Side-chain replacements in a minibinder against a Dictyoglomus DUF4388 domain-containing protein

The starting design is a 72-residue minibinder that lays one strand and two helices against its target, a DUF4388 domain-containing protein from Dictyoglomus. All structures and outcomes here are model predictions, not experimental results.

Target: MFLEGKLEALDFITLISFLTYSNKTGILEISINHNEGLIFIYNGEVYNVYYNKRWGKDALFEIVLYEYIDFCFIEGNYKVERKIWDRSEKIILELLKDYDERKALELCSVNV

Starting design: QKDKILYSFSFRMRSKGKSMSVTFEALENGPKFSAESEDLDEKDRKDALRLSALLASRPEDRKEKLIALFKQ

The two are predicted to dock like this:
Amino acid sequence: MFLEGKLEALDFITLISFLTYSNKTGILEISINHNEGLIFIYNGEVYNVYYNKRWGKDALFEIVLYEYIDFCFIEGNYKVERKIWDRSEKIILELLKDYDERKALELCSVNV
Amino acid sequence: QKDKILYSFSFRMRSKGKSMSVTFEALENGPKFSAESEDLDEKDRKDALRLSALLASRPEDRKEKLIALFKQ
Repeated sequence: MFLEGKLEALDFITLISFLTYSNKTGILEISINHNEGLIFIYNGEVYNVYYNKRWGKDALFEIVLYEYIDFCFIEGNYKVERKIWDRSEKIILELLKDYDERKALELCSVNV
Repeated sequence: QKDKILYSFSFRMRSKGKSMSVTFEALENGPKFSAESEDLDEKDRKDALRLSALLASRPEDRKEKLIALFKQ
């Protein structure tokens, strides 16, 4: 299976949630302004992320700062060490909270 | 004269030489949904439709729907 498109940050979190709920195994490749990232998923669990020369959970939270994300998901087995030990449900809730907080800060900045 | 788009998404799924493309626009006067499909197998088609349903949910309802996925 190969899935591709263009998403906003909330839609990206929605895509991650879908891949988790559907127990997919593969790599979610992303591109943001020519910077590439990789999200590694096994049986619906996000176990590592690479973006902007960083690995792990912090890299994932950086991706959701961007308004537009090009993506493709490719089913398959990939050999990368595990660096994210949290359950994916917890990660998704944290991503949603982080998105809300950043969105609220943006609105406060515009209202000066 | 084009209606204002409130939010939208598009994606394409390919599997075994077959594809499905989905486009959605939430317009002021109602949603506009378009899907073009080449005989994806049942599993892949159901996956594409589930993703479409999640992405089509209103942004203000989206978080509750995502949270609900993991309480089953």

The binder's first strand pairs with the target's N-terminal strand. Its first helix covers target Leu3, Thr14, Leu15 and Phe18, while its second reaches from target Asp11 and Tyr21 across to Leu96 and Asp100. Each mutant is made from, and compared with, the working design, meaning the best so far. Residues belong to the binder unless marked as the target's.

1. Once L55A/F70W is introduced, binding is expected to decrease sharply. Leu55 rests against target Leu7, Asp11 and Thr14, whereas the short alanine only grazes that threonine. Trp70 keeps most of the phenylalanine's partners but loses target Ser17, and Arg62 loses its hydrogen bond to target Thr14. Either replacement could loosen the fit.

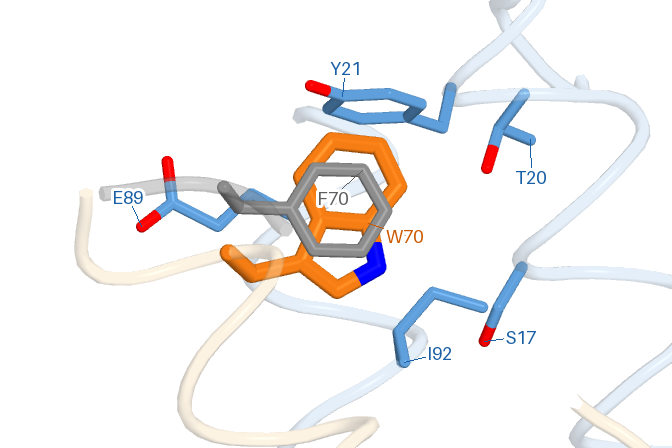
F70W beside target Ser17, Thr20, Tyr21, Glu89 and Ile92, with the old side chain gray, the new one orange and target residues blue. In every panel, a dashed line is a polar contact in that particular model; the text goes by what most predictions agree on, which may be fewer bonds.

2. If M13L/D44G/R62E is made, binding is likely to be poorer. Leu13 preserves contact with target Met1 and Leu3, and Gly44 gives up only a marginal contact. Glu62 still hydrogen-bonds to target Thr14 but loses arginine's contact with target Leu10 and salt bridge to target Asp11. Reversing the charge near that acid is a plausible cause.

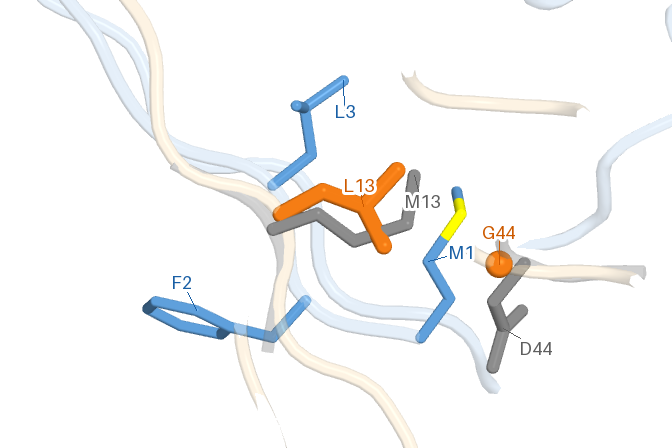
M13L and D44G with target Met1, Phe2 and Leu3.

3. As a variant of the working design, M13F/L51M/L66N is predicted to be a much weaker binder. It cannot be placed reliably on the target, so its contacts are unknown. All three original side chains meet nonpolar surface, and asparagine seems a poor substitute where Leu66 lies against target Ile13, Thr14 and Leu96.

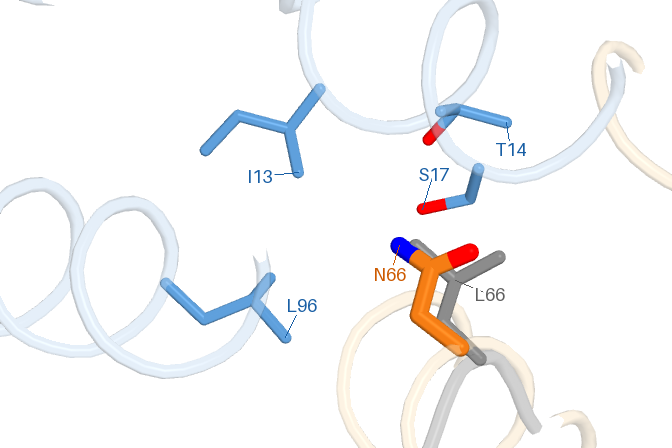
The site of L66N, with target Ile13, Thr14, Ser17 and Leu96.

4. R12N/L55I weakens predicted affinity. Asn12 keeps the backbone hydrogen bond to target Glu4 but, being neutral, loses the salt bridge. Ile55, branched closer to the backbone than leucine, leaves target Leu7 and Asp11 and only skims target Thr14. New contacts from Tyr7 and Ser8 apparently do not compensate.

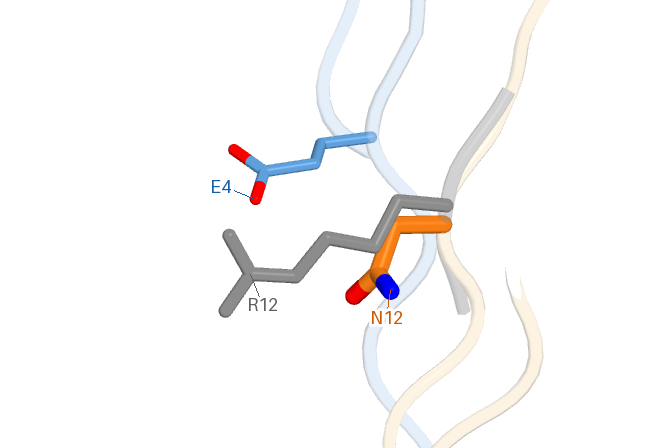
R12N beside target Glu4.

5. With Y7R/R14E in place, binding is expected to increase. Tyr7 has no lasting contact, while Arg7 just reaches target Glu8. Glu14 retains arginine's backbone hydrogen bond and packing with target Phe2, and Arg12 now also leans on target Glu4. A positive charge near target Glu8 may help, though neither replacement is tested alone. Both enter the working design.

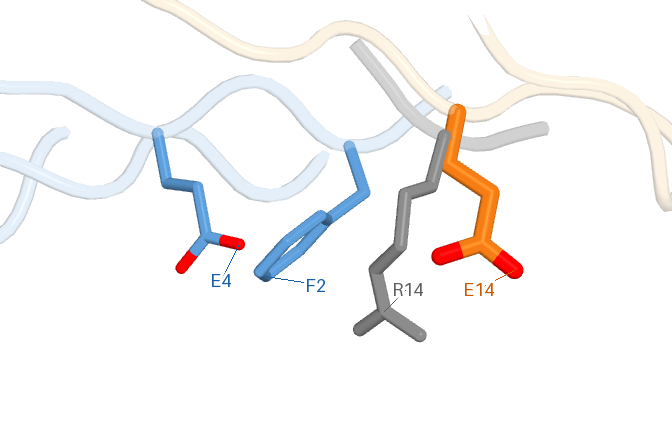
R14E with target Phe2 and Glu4.

6. If F9E/M13F is made, binding is likely to be far poorer. Phe9 lightly brushes target Lys6, Leu7 and Asp11; Glu9 brings a negative charge close to target Glu8 and Asp11, suggesting repulsion. Phe13 meets target Met1 and Leu3 as methionine does, although its bulk may also carry a cost.

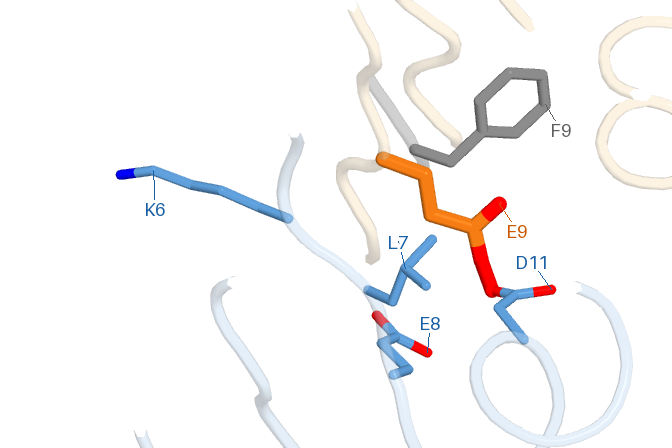
F9E among target Lys6, Leu7, Glu8 and Asp11.

7. The R7Y/E14R/K65A mutant is modelled as a weaker binder. Tyr7 gives up the light contact with target Glu8, while Arg14 gains a salt bridge to target Glu4. Position 65 stays off the target either way. The result is consistent with undoing mutant 5, and shows that an added salt bridge need not mean a better design.

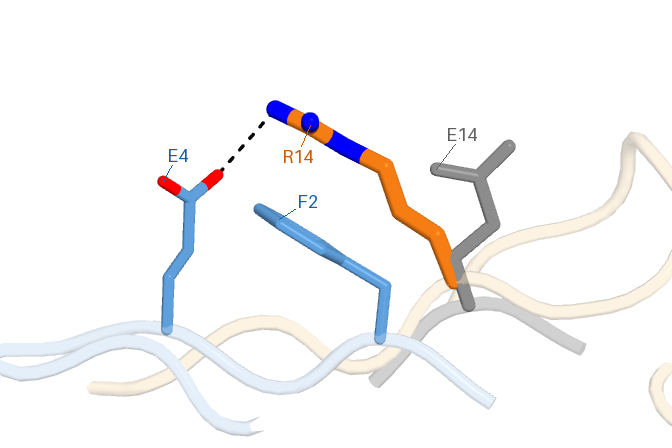
E14R with target Phe2 and Glu4.

8. F9M/S15N lowers computed affinity. Met9 remains at the fringe of target Lys6 and Asp11 but loses the ring's faint contact with target Leu7. Asn15 touches target Met1 as serine does, and Arg7 gains a salt bridge to target Asp11. These contacts do not readily explain the loss.

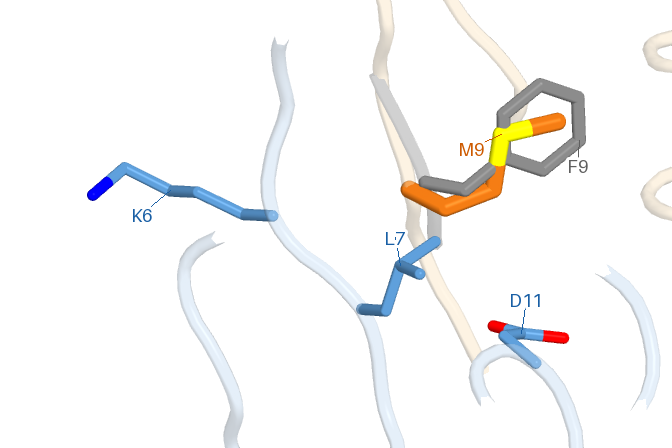
F9M near target Lys6, Leu7 and Asp11.

9. Once K32S/R58F/K63R is introduced, binding is expected to decrease. Positions 32 and 58 have no stable target contact before or after. Arg63 preserves lysine's salt bridge to target Asp100 and adds contact with target Leu96, so the interface offers no clear explanation.

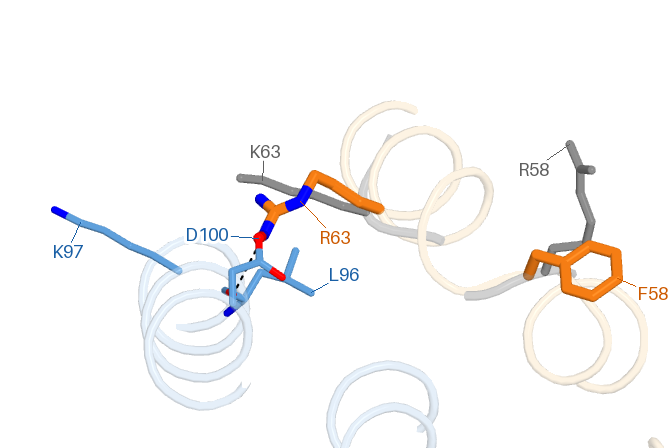
K63R and R58F with target Leu96, Lys97 and Asp100.

10. If D47R/K63Y is made, poorer binding is predicted. Asp47 pairs with target Lys24; arginine still touches target Phe18 but sets a positive charge beside that lysine. Tyr63 trades the salt bridge to target Asp100 for contact with target Leu96. Losing these complementary charges probably contributes.

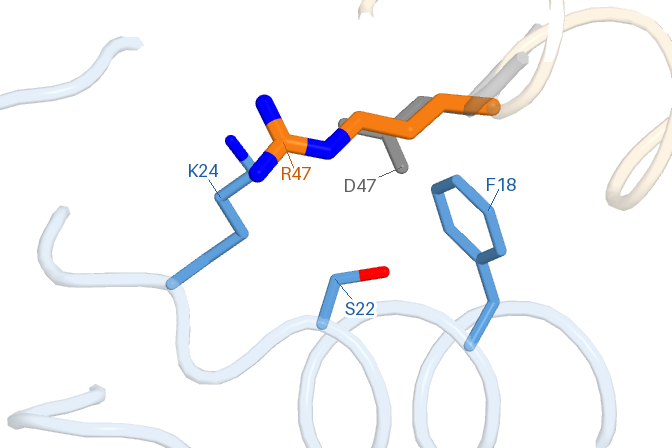
D47R near target Phe18, Ser22 and Lys24.

11. As a variant of the working design, R50L/L51F/L54E is predicted to bind much more weakly. Leu50 keeps target Tyr21 but loses target Phe18. Phe51 adds target Thr14 and Phe71 to leucine's partners, while Glu54 has only a tenuous hold on target Phe18. A larger ring may displace the helix, and a carboxylate is an unlikely match for an aromatic face.

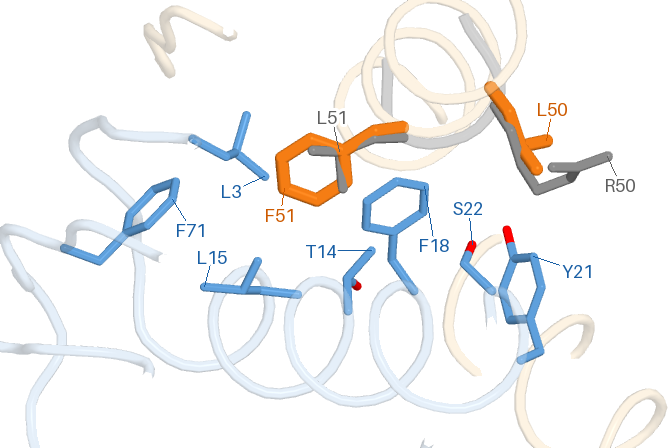
L51F and R50L with target Leu3, Thr14, Leu15, Phe18, Tyr21 and Phe71.

12. L54Y/L69F reduces predicted affinity. Tyr54 still meets target Phe18, and Phe69 keeps target Tyr21 but loses target Ser17. Phe70 parts from target Ser17 and Tyr21, and Ser10 loses its backbone hydrogen bond to target Lys6. The bulkier rings may keep their neighbours from settling.

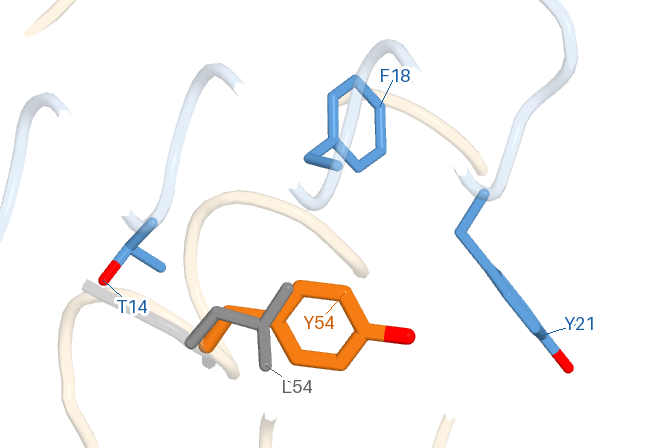
L54Y beside target Thr14, Phe18 and Tyr21.

13. With R7W/L66E/F70D in place, binding is expected to decrease. None of the new side chains holds a target contact. Leu66 and Phe70 had covered a largely nonpolar surface including target Ile13, Tyr21, Ile92 and Leu96, where acids would presumably be costly to bury. Arg62 also loses its hold on target Leu10, Asp11 and Thr14.

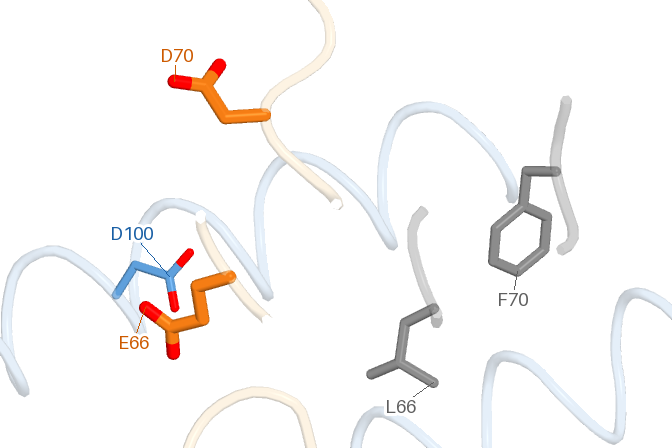
F70D and L66E with target Asp100, the previous binder superimposed on the new pose.

14. If M13L/R50L/A56V is made, binding is likely to be better. Leu13 keeps target Met1 and Leu3, and Leu50 takes over arginine's contacts with target Phe18 and Tyr21. Position 56 stays clear of the target, while Leu54 gains contact with target Thr14. Leucine may suit the aromatic pair better than a charged side chain does, but M13L and R50L each also occur in a losing mutant, so credit cannot be assigned. All three join the working design.

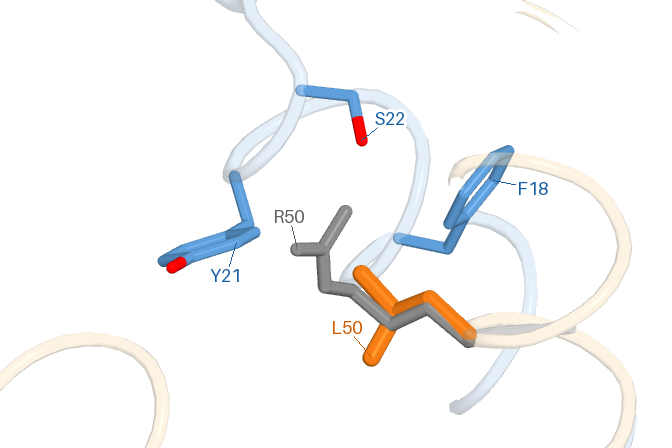
R50L beside target Phe18, Tyr21 and Ser22.

15. The R7I/L13Y/E14Q mutant is modelled as a far weaker binder. Ile7 still grazes target Glu8, Tyr13 meets target Met1 and Leu3, and Gln14 stays paired with target Phe2. The contacts leave the drop unexplained, though lost charge at position 7 and added bulk at 13 are candidates.

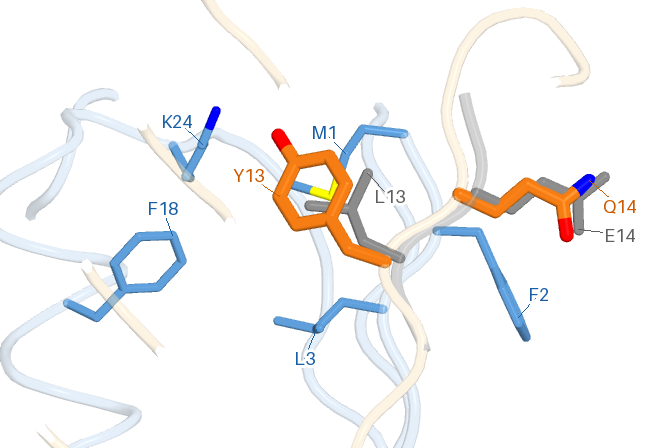
L13Y and E14Q with target Met1, Phe2, Leu3, Phe18 and Lys24.

16. E14R/R62K leaves predicted affinity about as it is. Arg14 adds a salt bridge to target Glu4. Lys62 loses arginine's packing and hydrogen bond with target Thr14 but keeps target Leu10 and the salt bridge to target Asp11. Positive charge may be what matters most at 62, or the replacements may offset each other. Neither is carried forward.

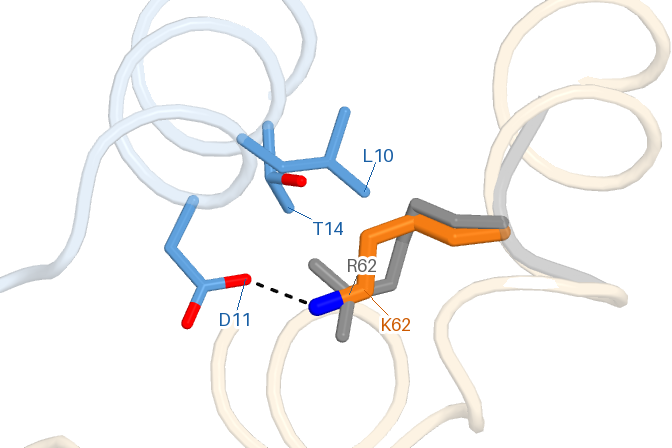
R62K beside target Leu10, Asp11 and Thr14.

17. Once R7N/E14Y is introduced, binding is expected to fall steeply. Asn7 no longer reaches target Glu8. Tyr14 stays paired with target Phe2 and adds packing and a hydrogen bond with target Glu4, while Arg12 loses its salt bridge to that glutamate. Tyrosine may be competing with Arg12 for the same partner.

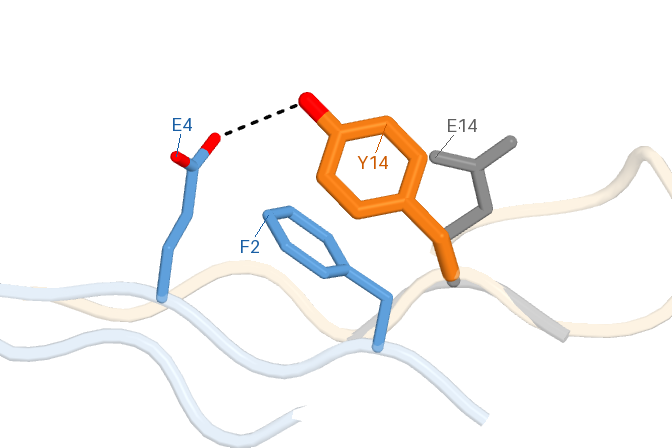
E14Y with target Phe2 and Glu4.

18. If F9Y/E14P is made, far poorer binding is predicted. Tyr9 leaves phenylalanine's light contacts for target Phe71. Pro14 loses the backbone hydrogen bond to target Phe2, and those from Ser10 and Arg12 to target Lys6 and Glu4 vanish too. Proline lacks an amide hydrogen and restricts the backbone, so it probably disrupts the strand pairing.

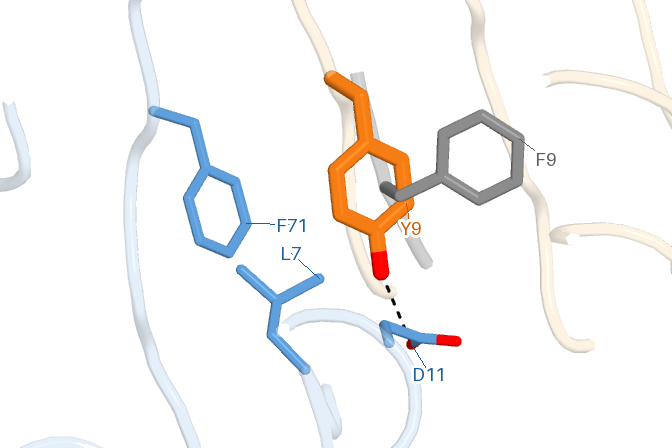
F9Y with target Leu7, Asp11 and Phe71, the previous binder superimposed on the new pose.

The best design overall is mutant 14, which carries Y7R/M13L/R14E/R50L/A56V. It is predicted to bind better than the starting design, and its interface is modelled with confidence.

Final design: QKDKILRSFSFRLESKGKSMSVTFEALENGPKFSAESEDLDEKDRKDALLLSALLVSRPEDRKEKLIALFKQ

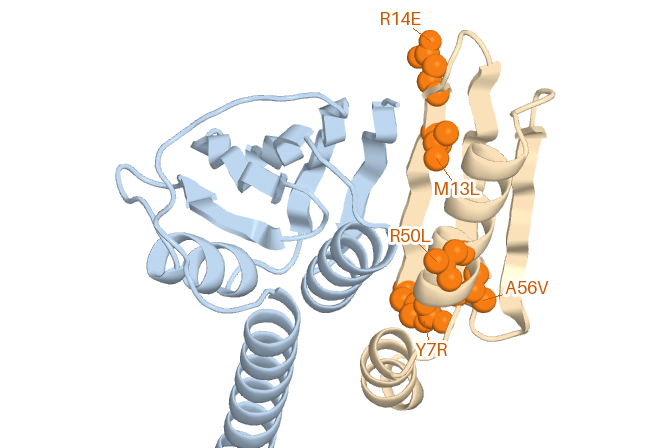
The final complex, with the target pale blue, the binder pale orange and side chains that differ from the start as orange spheres.

The predictions favor a binder whose strand pairs through positions 10, 12 and 14 with the backbone of target Lys6, Glu4 and Phe2, while Phe11 and an aliphatic residue at 13 cover target Leu3. On the helices they favor leucines at 50, 51, 54, 55, 66 and 69, with Ile67 and Phe70, over the surface around target Thr14, Phe18, Tyr21, Leu93 and Leu96. Complementary charges border this patch: Arg12 for target Glu4, Asp47 for target Lys24, arginine or lysine at 62 for target Asp11, Lys63 for target Asp100, and perhaps Arg7 near target Glu8.

Because every mutant combines replacements, the cautions are inferences. The predictions disfavor proline in the paired strand, acids at 9 or 62, a positive charge at 47, polar or acidic residues at 54, 66 or 70, aromatic rings at 13, 51, 54 or 69, and a shorter or differently branched side chain at 55.